# Side-chain choices in a minibinder against a Gemmatimonadota adhesin E-like protein

This site asks a binder to cover aromatic and aliphatic side chains while satisfying the hydroxyls, amides and exposed loop backbone that lie among them. The target is a surface-adhesin protein E-like domain-containing protein from Gemmatimonadota, and the binder is a 70-residue miniprotein that engages it mainly through helix 2 and strand 1. All structures, and every verdict on whether a mutation helps, harms or spares binding, are computed rather than measured.

Target sequence: MSAAGRELSCAVLPLSAAALPLTAQGGWKNIGRTSSGNAVFVDPRTVKRAAGLVSATVRIVFTTPVKVPNGVWGSSKTTATFDCGKRSLAAKENIFYADARGTKVVQRVVNKQPGFGPALGGSLGGVALDYLCSRS

Starting binder: MVVIIMISKEEFEKIKKLFEDLKRKGLLEGGIEITYKDGKLIMKSTNPKYSDKLSFRLYMILDVLPKKEQ

The predicted pose of the binder on its target:
Amino acid sequence: MSAAGRELSCAVLPLSAAALPLTAQGGWKNIGRTSSGNAVFVDPRTVKRAAGLVSATVRIVFTTPVKVPNGVWGSSKTTATFDCGKRSLAAKENIFYADARGTKVVQRVVNKQPGFGPALGGSLGGVALDYLCSRS
Amino acid sequence: MVVIIMISKEEFEKIKKLFEDLKRKGLLEGGIEITYKDGKLIMKSTNPKYSDKLSFRLYMILDVLPKKEQ
């Protein structure tokens, strides 16, 4: 134990002795709120960028659960492609959950040929596009 | 595909105006029909080329409606 301090001088001991806490990076990152106050999150592991397009999985938690004939929607998860230049998105899949944590599926919508539409400011699409297209 | 959400008549009228404005501005593609019956907003896609623009439009509705309690 005595000799460990000097060999890792390449930036002091920030990286070698303590494992970097990479195990939690698969969690959801809060990226803002919609105009109605619903929290929006992105899964950073799903973000893929190519030629002005960004695909990602995003999540919204509804402050007031949405009433539907077969229950409620407390949250949802959306997989979509965002076009930064045209400020639009195309949603491939939406899963609506009864609970805020996203454990009880109420409805799943899969879009075989998703079409692009505008990412309106203050909406889930606008919040997500602004974050994803701002280049971290 | 059909999406049904429980809303008030007043909320429906706001959504109807939003859709008409977006359609006039060319920002709302793909035939989406909305109707109101028995406390329900009923949204139906009528454009087979874009069979599922409903899910995208649903978020527009959910995020711009004033929420009271439902």
């Amino acid at each position: 134990m005595s000799a460990a301090g000097r060999e890792l001088s390449c930036a002091v001991l920030p990286l070698s002795a303590a494992a970097l806490p990479l195990t939690a990076q698969g969690g959801w990152k809060n990226i803002g709120r919609t105009s109605s106050g619903n929290a929006v999150f992105v899964d950073p592991r799903t973000v893929k960028r190519a030629a002005g397009l960004v695909s990602a999985t995003v999540r919204i938690v509804f402050t007031t659960p949405v009433k539907v004939p077969n229950g409620v929607w407390g949250s949802s998860k959306t997989t979509a492609t965002f076009d930064c230049g045209k400020r639009s998105l195309a949603a491939k899949e939406n899963i609506f959950y009864a609970d805020a944590r996203g454990t009880k599926v109420v409805q799943r919508v899969v879009n075989k040929q998703p079409g692009f539409g505008p990412a309106l400011g203050g909406s889930l699409g606008g919040v997500a596009l602004d974050y994803l297209c701002s280049r971290s | 595909m059909v999406v049904i959400i429980m809303i008030s008549k007043e909320e429906f009228e706001k959504i109807k105006k939003l859709f008409e404005d977006l359609k006039r501005k060319g920002l709302l593609e793909g035939g989406i029909e909305i109707t109101y019956k028995d406390g329900k907003l009923i949204m139906k896609s009528t454009n087979p080329k874009y069979s599922d623009k409903l899910s995208f439009r649903l978020y527009m509705i959910l995020d711009v409606l004033p929420k009271k309690e439902q």

Each candidate is made from, and compared with, the best design so far, called the incumbent. Mutations always refer to the binder.

## 1. F56M/Y59M

In helix 2, Phe56 rests against target Leu89, Gly117 and Pro118, while Tyr59 touches Phe96 and Leu124 and hydrogen-bonds to Ser76 and Thr78. The double methionine candidate ranks about level with the start, which stays the incumbent. Most nonpolar contacts survive, and new hydrogen bonds from binder Asp52 and Lys53 may offset those lost with the tyrosine.

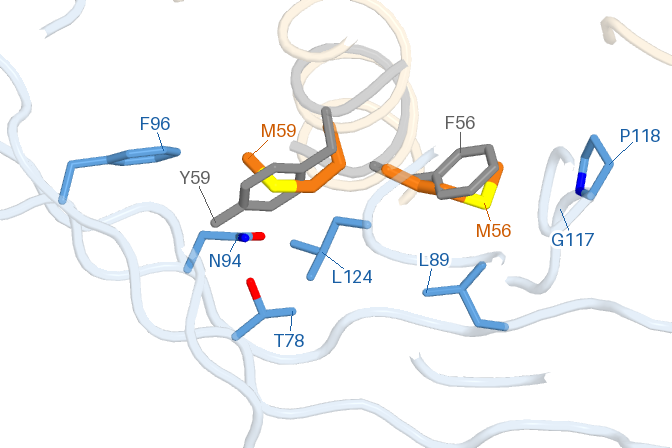
F56M and Y59M near target Leu89, Phe96 and Leu124, with old side chains gray, new ones orange and target residues blue. The close-ups each come from a single predicted structure, whose polar contacts are dashed; the text follows the consensus of the predictions, so the two can differ.

## 2. M6D/Y50L

Met6 in strand 1 pairs its backbone with target Lys67 and lies along Lys67, Val68 and Pro69; Tyr50 has no stable target contact. Predicted binding is far worse. No reliable pose emerges, so a penalty for replacing methionine's nonpolar contacts with a charge is only a possibility.

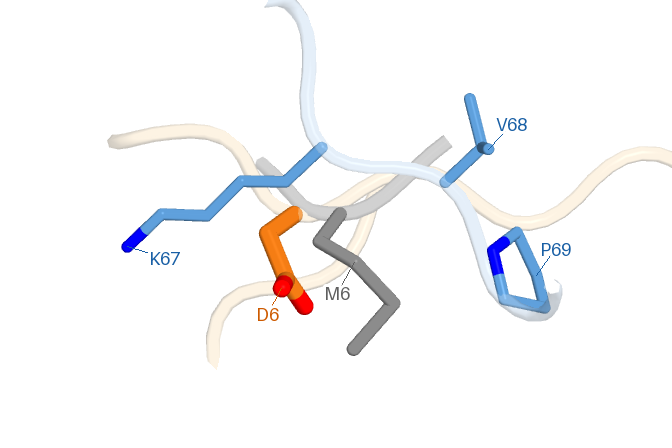
M6D beside target Lys67, Val68 and Pro69.

## 3. M6Q/D52A

Met6 now becomes a neutral amide, and Asp52, which touches target Asn111 from helix 2, becomes alanine. This candidate ranks far lower, again without a trustworthy pose. Loss of Met6 is the common suspect, although neither candidate isolates it.

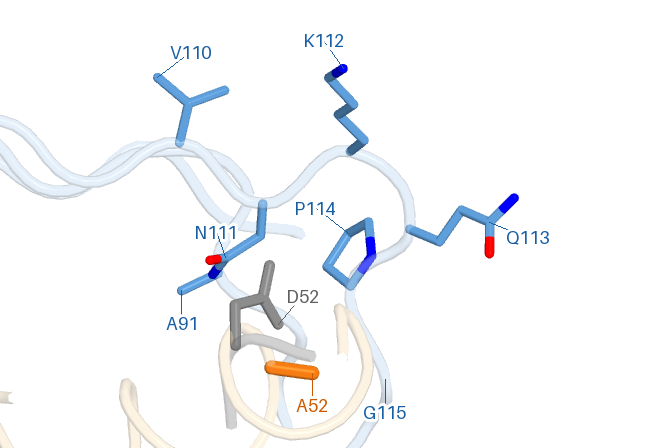
D52A near target Asn111 and Gly115.

## 4. F19L/K53N

Phe19 in helix 1 makes no lasting contact with the target, whereas Lys53 lies against target Gly115. Predicted binding is essentially unchanged, and the incumbent stays. Asn53 hydrogen-bonds to the Gly115 backbone while binder Ser55 loses its bond to target Asn94, perhaps an even trade.

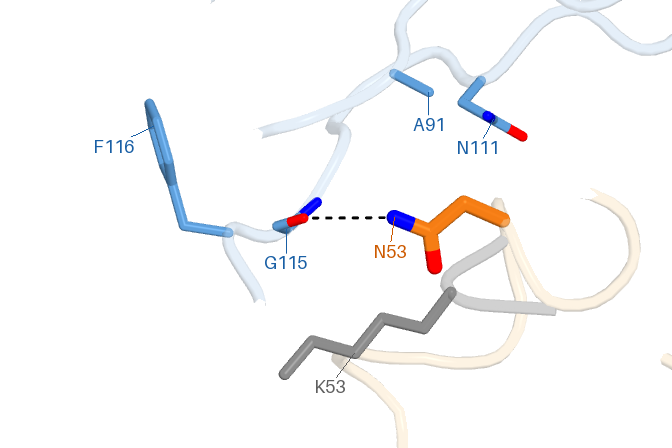
K53N near target Asn111, Gly115 and Phe116.

## 5. Y59Q/M60Q

Glutamines replace Tyr59, which bonds to target Ser76 and Thr78, and Met60, which touches target Leu120. The candidate is predicted to bind far more tightly and becomes the incumbent.

In a shifted pose, Gln59 keeps the Ser76 bond and meets target Phe62 and Phe96, Gln60 hydrogen-bonds to target Ser123, and binder Leu27 reaches Leu120. Glutamine offers a nonpolar stem and a polar tip, which plausibly suits this mixed surface, but neither mutation can be credited alone.

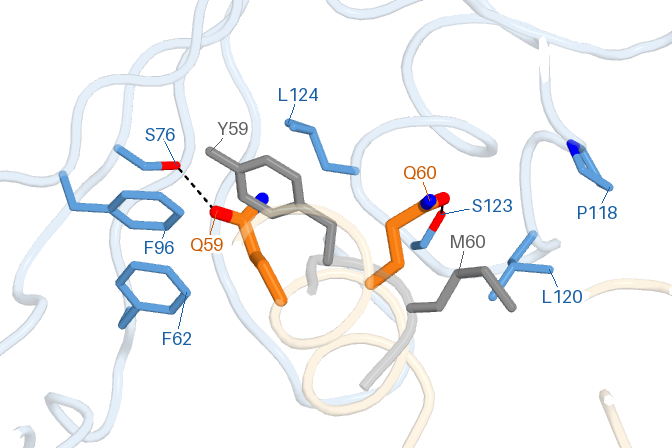
Y59Q and M60Q among target Phe62, Ser76, Phe96, Leu120 and Ser123.

## 6. Q60W/D63E

Gln60 bonds to target Ser123, and Asp63, a helical turn away, hydrogen-bonds to target Ser35, Ser36, Asn38 and the Leu124 backbone. Enlarging both is predicted to diminish binding sharply. Trp60 lies on target Pro118 and Leu120 without the Ser123 bond; Glu63 keeps Asn38 but loses the Ser35 and Leu124 bonds. Preserving charge apparently does not preserve this polar network.

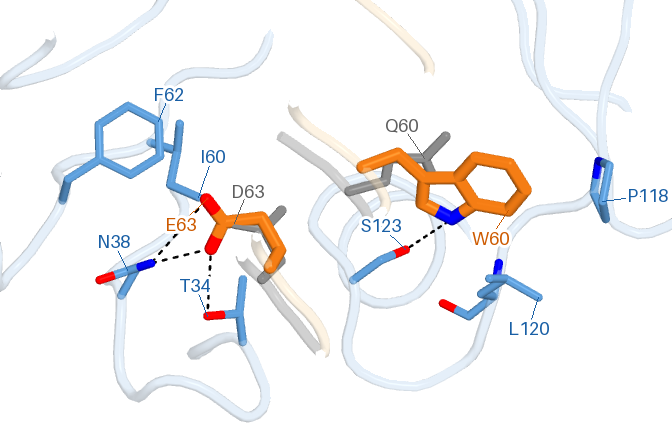
Q60W and D63E near target Asn38, Pro118, Leu120 and Ser123.

## 7. K53N/Q59M

In the incumbent, Lys53 bonds to the backbone of target Gly115, and Gln59 to target Ser76. The ranking hardly moves, so neither mutation is kept. Asn53 bonds to target Asn111 instead, and Met59 retains contact with target Phe62 and Phe96, suggesting that the Ser76 bond is dispensable.

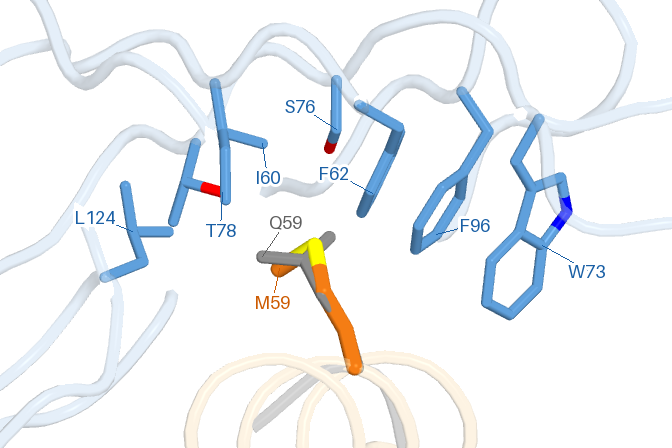
Q59M among target Phe62, Ser76 and Phe96.

## 8. L22V/Q59W/E69H

Leu22 in helix 1 touches target Leu120, Gln59 sits against Phe62 and Phe96, and Glu69 in the tail grazes target Thr64. The result is a much poorer predicted binder. Val22 keeps its contact and His69 has no steady partner. Trp59 adds target Ile60 and Leu124 but loses the Ser76 bond; the indole may be too bulky, though the other mutations could contribute.

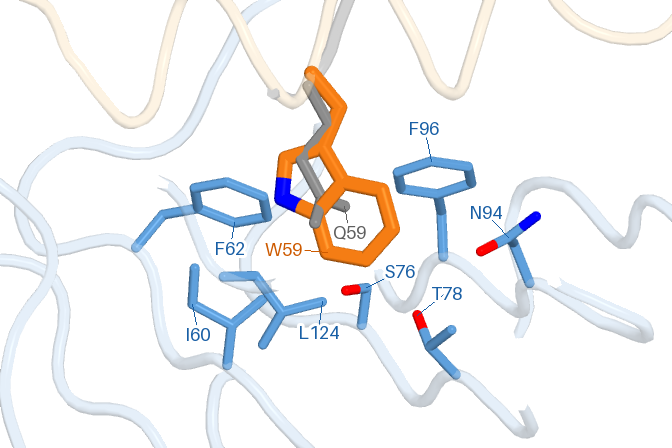
Q59W among target Ile60, Phe62, Ser76, Phe96 and Leu124.

## 9. D63Y/Q70I

Asp63 links target Asn38 and the Leu124 backbone, while the terminal Gln70 has no regular partner. The candidate ranks far below the incumbent. Tyr63 reaches target Ile60, Phe62 and Ser76 but gives up the Asn38 and Leu124 hydrogen bonds, and Ile70 remains unengaged. The added nonpolar contact seems a poor substitute for the short carboxylate's bonds.

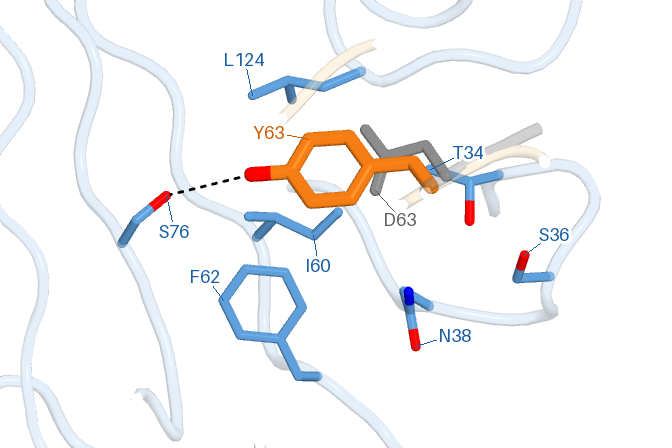
D63Y near target Asn38, Ile60, Phe62 and Ser76.

## 10. R57Q/V64A/K67P

In helix 2, Arg57 skims target Gly117 and Pro118, and Val64 rests on target Gly122 and Ser123; binder Lys67, in the following loop, has no steady contact. Together the mutations are predicted to boost binding, and all are carried forward.

The new residues touch the target only lightly, while the backbone of binder Leu62 gains a hydrogen bond to target Ser36. A smaller residue at 64 or a stiffer loop may help the helix end settle.

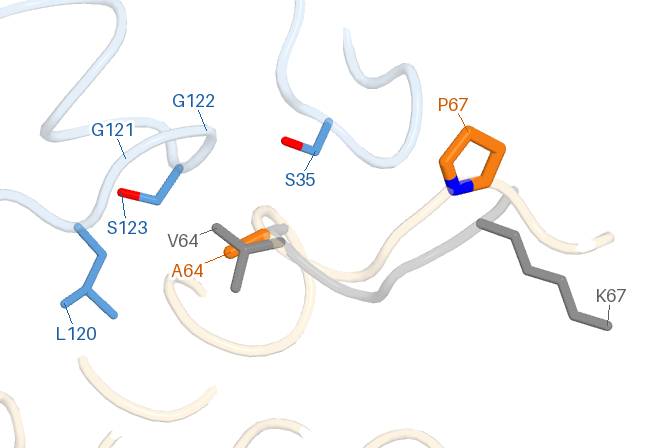
V64A and K67P near target Ser35, Gly122 and Ser123.

## 11. D52S/F56L

Asp52 now lies against target Val109 and Asn111, and Phe56 against Thr78, Leu89, Ala91 and Asn94. With both made smaller, the design is predicted to bind better and takes over as incumbent.

Ser52 hydrogen-bonds to Asn111, Leu56 only brushes the former partners of the ring, and binder Gln60 gains bonds to the backbone of target Pro118 and Leu120. Reduced bulk may let the helix align its polar groups more favorably.

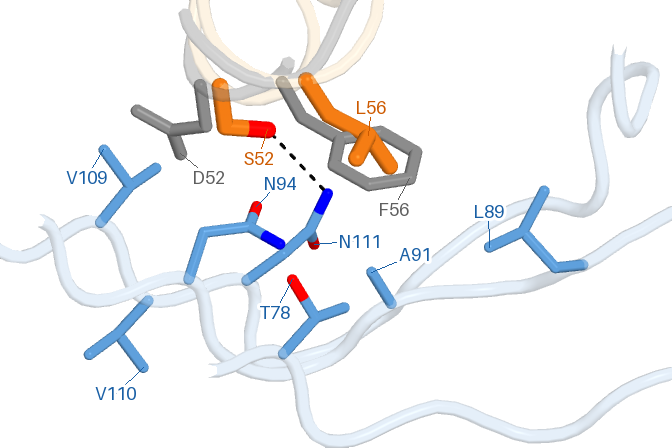
D52S and F56L near target Leu89, Asn94, Val109 and Asn111.

## 12. V2S/K53R/Q57R

Lys53 bonds to the backbone of target Gly115, whereas Val2 and Gln57 lack persistent contacts. This candidate ranks about the same and is not adopted. Arg53 and Arg57 bond to the backbone of target Phe116 and Pro118, respectively, but binder Gln60 loses its bonds to target Pro118 and Gly125, so gains and losses may cancel.

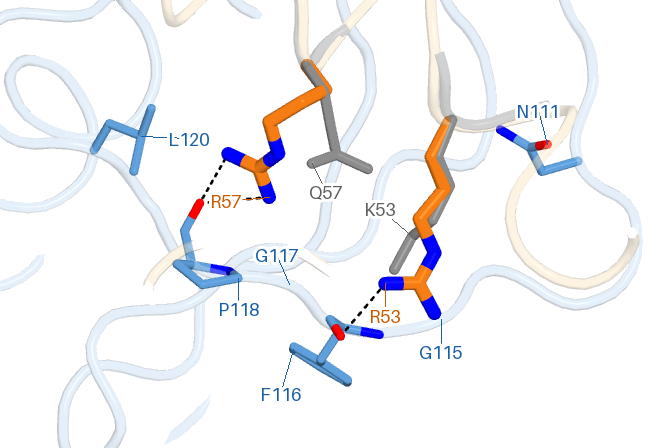
K53R and Q57R along target Gly115, Phe116 and Pro118.

## 13. S45T/S55M

Ser45 in strand 3 has no stable target contact; Ser55 in helix 2 touches target Phe96 and hydrogen-bonds to Gln107. The pair is predicted to bind more weakly. Met55 spreads over target Trp73, Phe96, Gln107 and Val109 without that bond, and binder Val3 loses Trp73. The longer side chain may displace neighboring contacts.

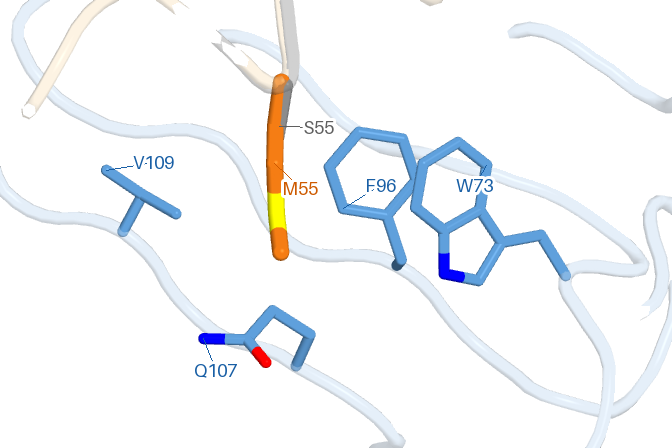
S55M against target Trp73, Phe96, Gln107 and Val109.

## 14. M6E/S55M

The same mutation of Ser55 is combined with glutamate in place of Met6, which lies along target Lys67, Val68 and Pro69. The candidate ranks lower. Glu6 keeps the backbone pairing with Lys67 but loses Val68 and Pro69, and Met55 again lacks the bond to target Gln107. The repetition casts suspicion on S55M without clearing M6E.

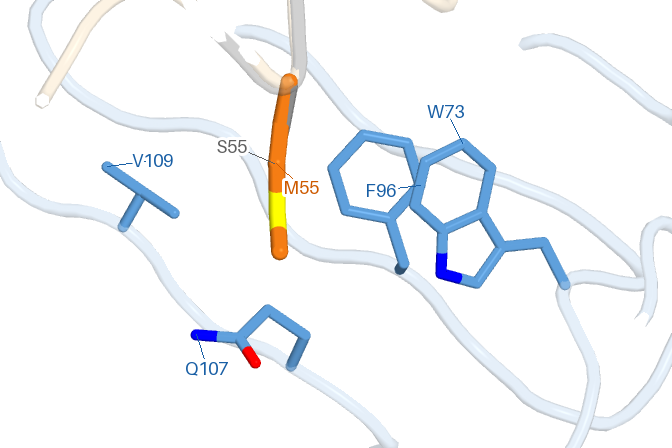
S55M with target Trp73, Phe96 and Gln107.

## 15. S51A/K53R

Ser51 in helix 2 has no consistent target partner, and Lys53 both touches and bonds to target Gly115. Changing them gives a poorer predicted binder. Arg53 keeps the bond but not the close packing, and binder Leu27 loses target Pro118. These small differences do not clearly explain the result.

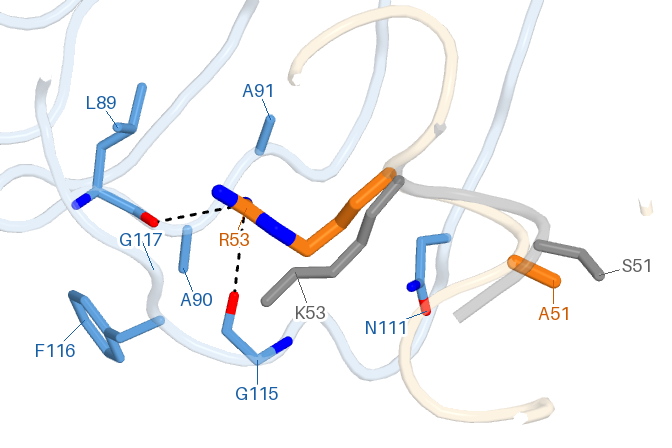
S51A and K53R near target Asn111, Gly115 and Phe116.

## 16. D63I/A64D

Asp63 bonds to target Ser35, Ser36, Asn38 and Leu124, while Ala64 lightly meets Ser35 and the target loop from Gly121 to Ser123. Binding is predicted to be far weaker. The pose shifts, with Ile63 against target Thr34, Ile60, Phe62 and Leu124, and both new residues hydrogen-bond only to Ser36, through their backbones. A carboxylate one position along apparently cannot stand in for Asp63.

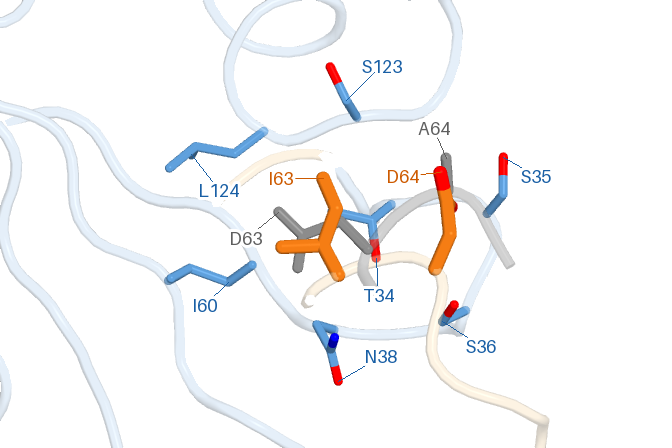
D63I and A64D near target Ser36, Asn38 and Leu124.

## 17. V3L/E29H

Val3 in strand 1 touches target Trp73, and the loop residue Glu29 grazes target Phe116, Gly117 and Pro118. The candidate ranks below the incumbent. Leu3 retains Trp73 and His29 settles on Pro118, but binder Ser55 loses its bond to target Gln107, a possible indirect cost.

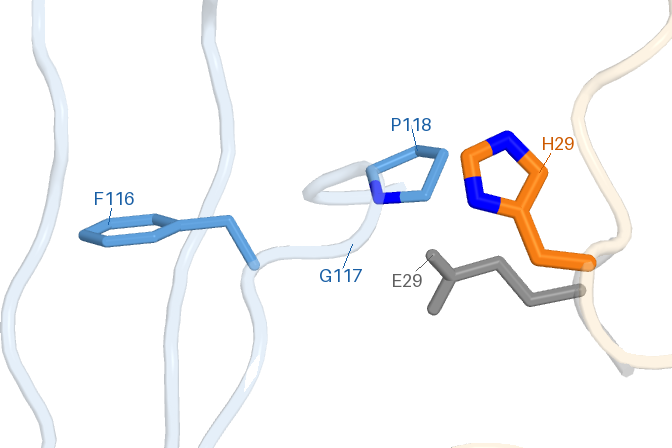
E29H beside target Phe116, Gly117 and Pro118.

## The resulting design and the target's preferences

The best design is candidate 11, which carries D52S/F56L/R57Q/Y59Q/M60Q/V64A/K67P. It ranks far higher than the start, and its interface is modelled with confidence.

Final binder: MVVIIMISKEEFEKIKKLFEDLKRKGLLEGGIEITYKDGKLIMKSTNPKYSSKLSLQLQQILDALPPKEQ

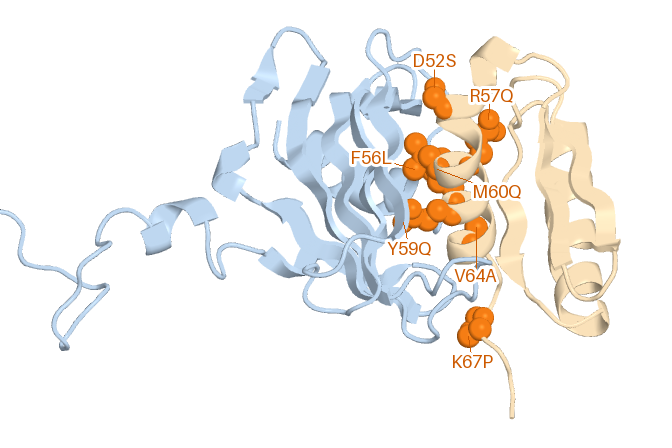
The final complex, with the target pale blue, the binder pale orange and side chains that differ from the start as orange spheres.

The predictions favor a helix 2 with a largely polar binding face. Binder Asp63 bonds to target Asn38 and nearby loop backbone, and Gln60 to the target loop around Ser123. Small hydroxyl side chains at binder positions 52 and 55 suit target Asn111 and Gln107. Position 59 accepts a flexible glutamine or methionine against target Phe62 and Phe96, position 56 needs no aromatic ring, and position 53 tolerates asparagine.

Nonpolar contacts flank this helix. Binder residues Val3 to Met6 cover target Trp73 and the stretch from Val66 to Pro69, while binder Leu22 and Leu27 meet target Leu120 and Pro118.

Because mutations come in groups, individual effects remain inferences. With that caveat, the predictions argue against replacing Asp63, placing polar residues at 6, tryptophan at 59 or 60, or methionine at 55, and more generally against trading well-placed hydrogen bonds for hydrophobic bulk.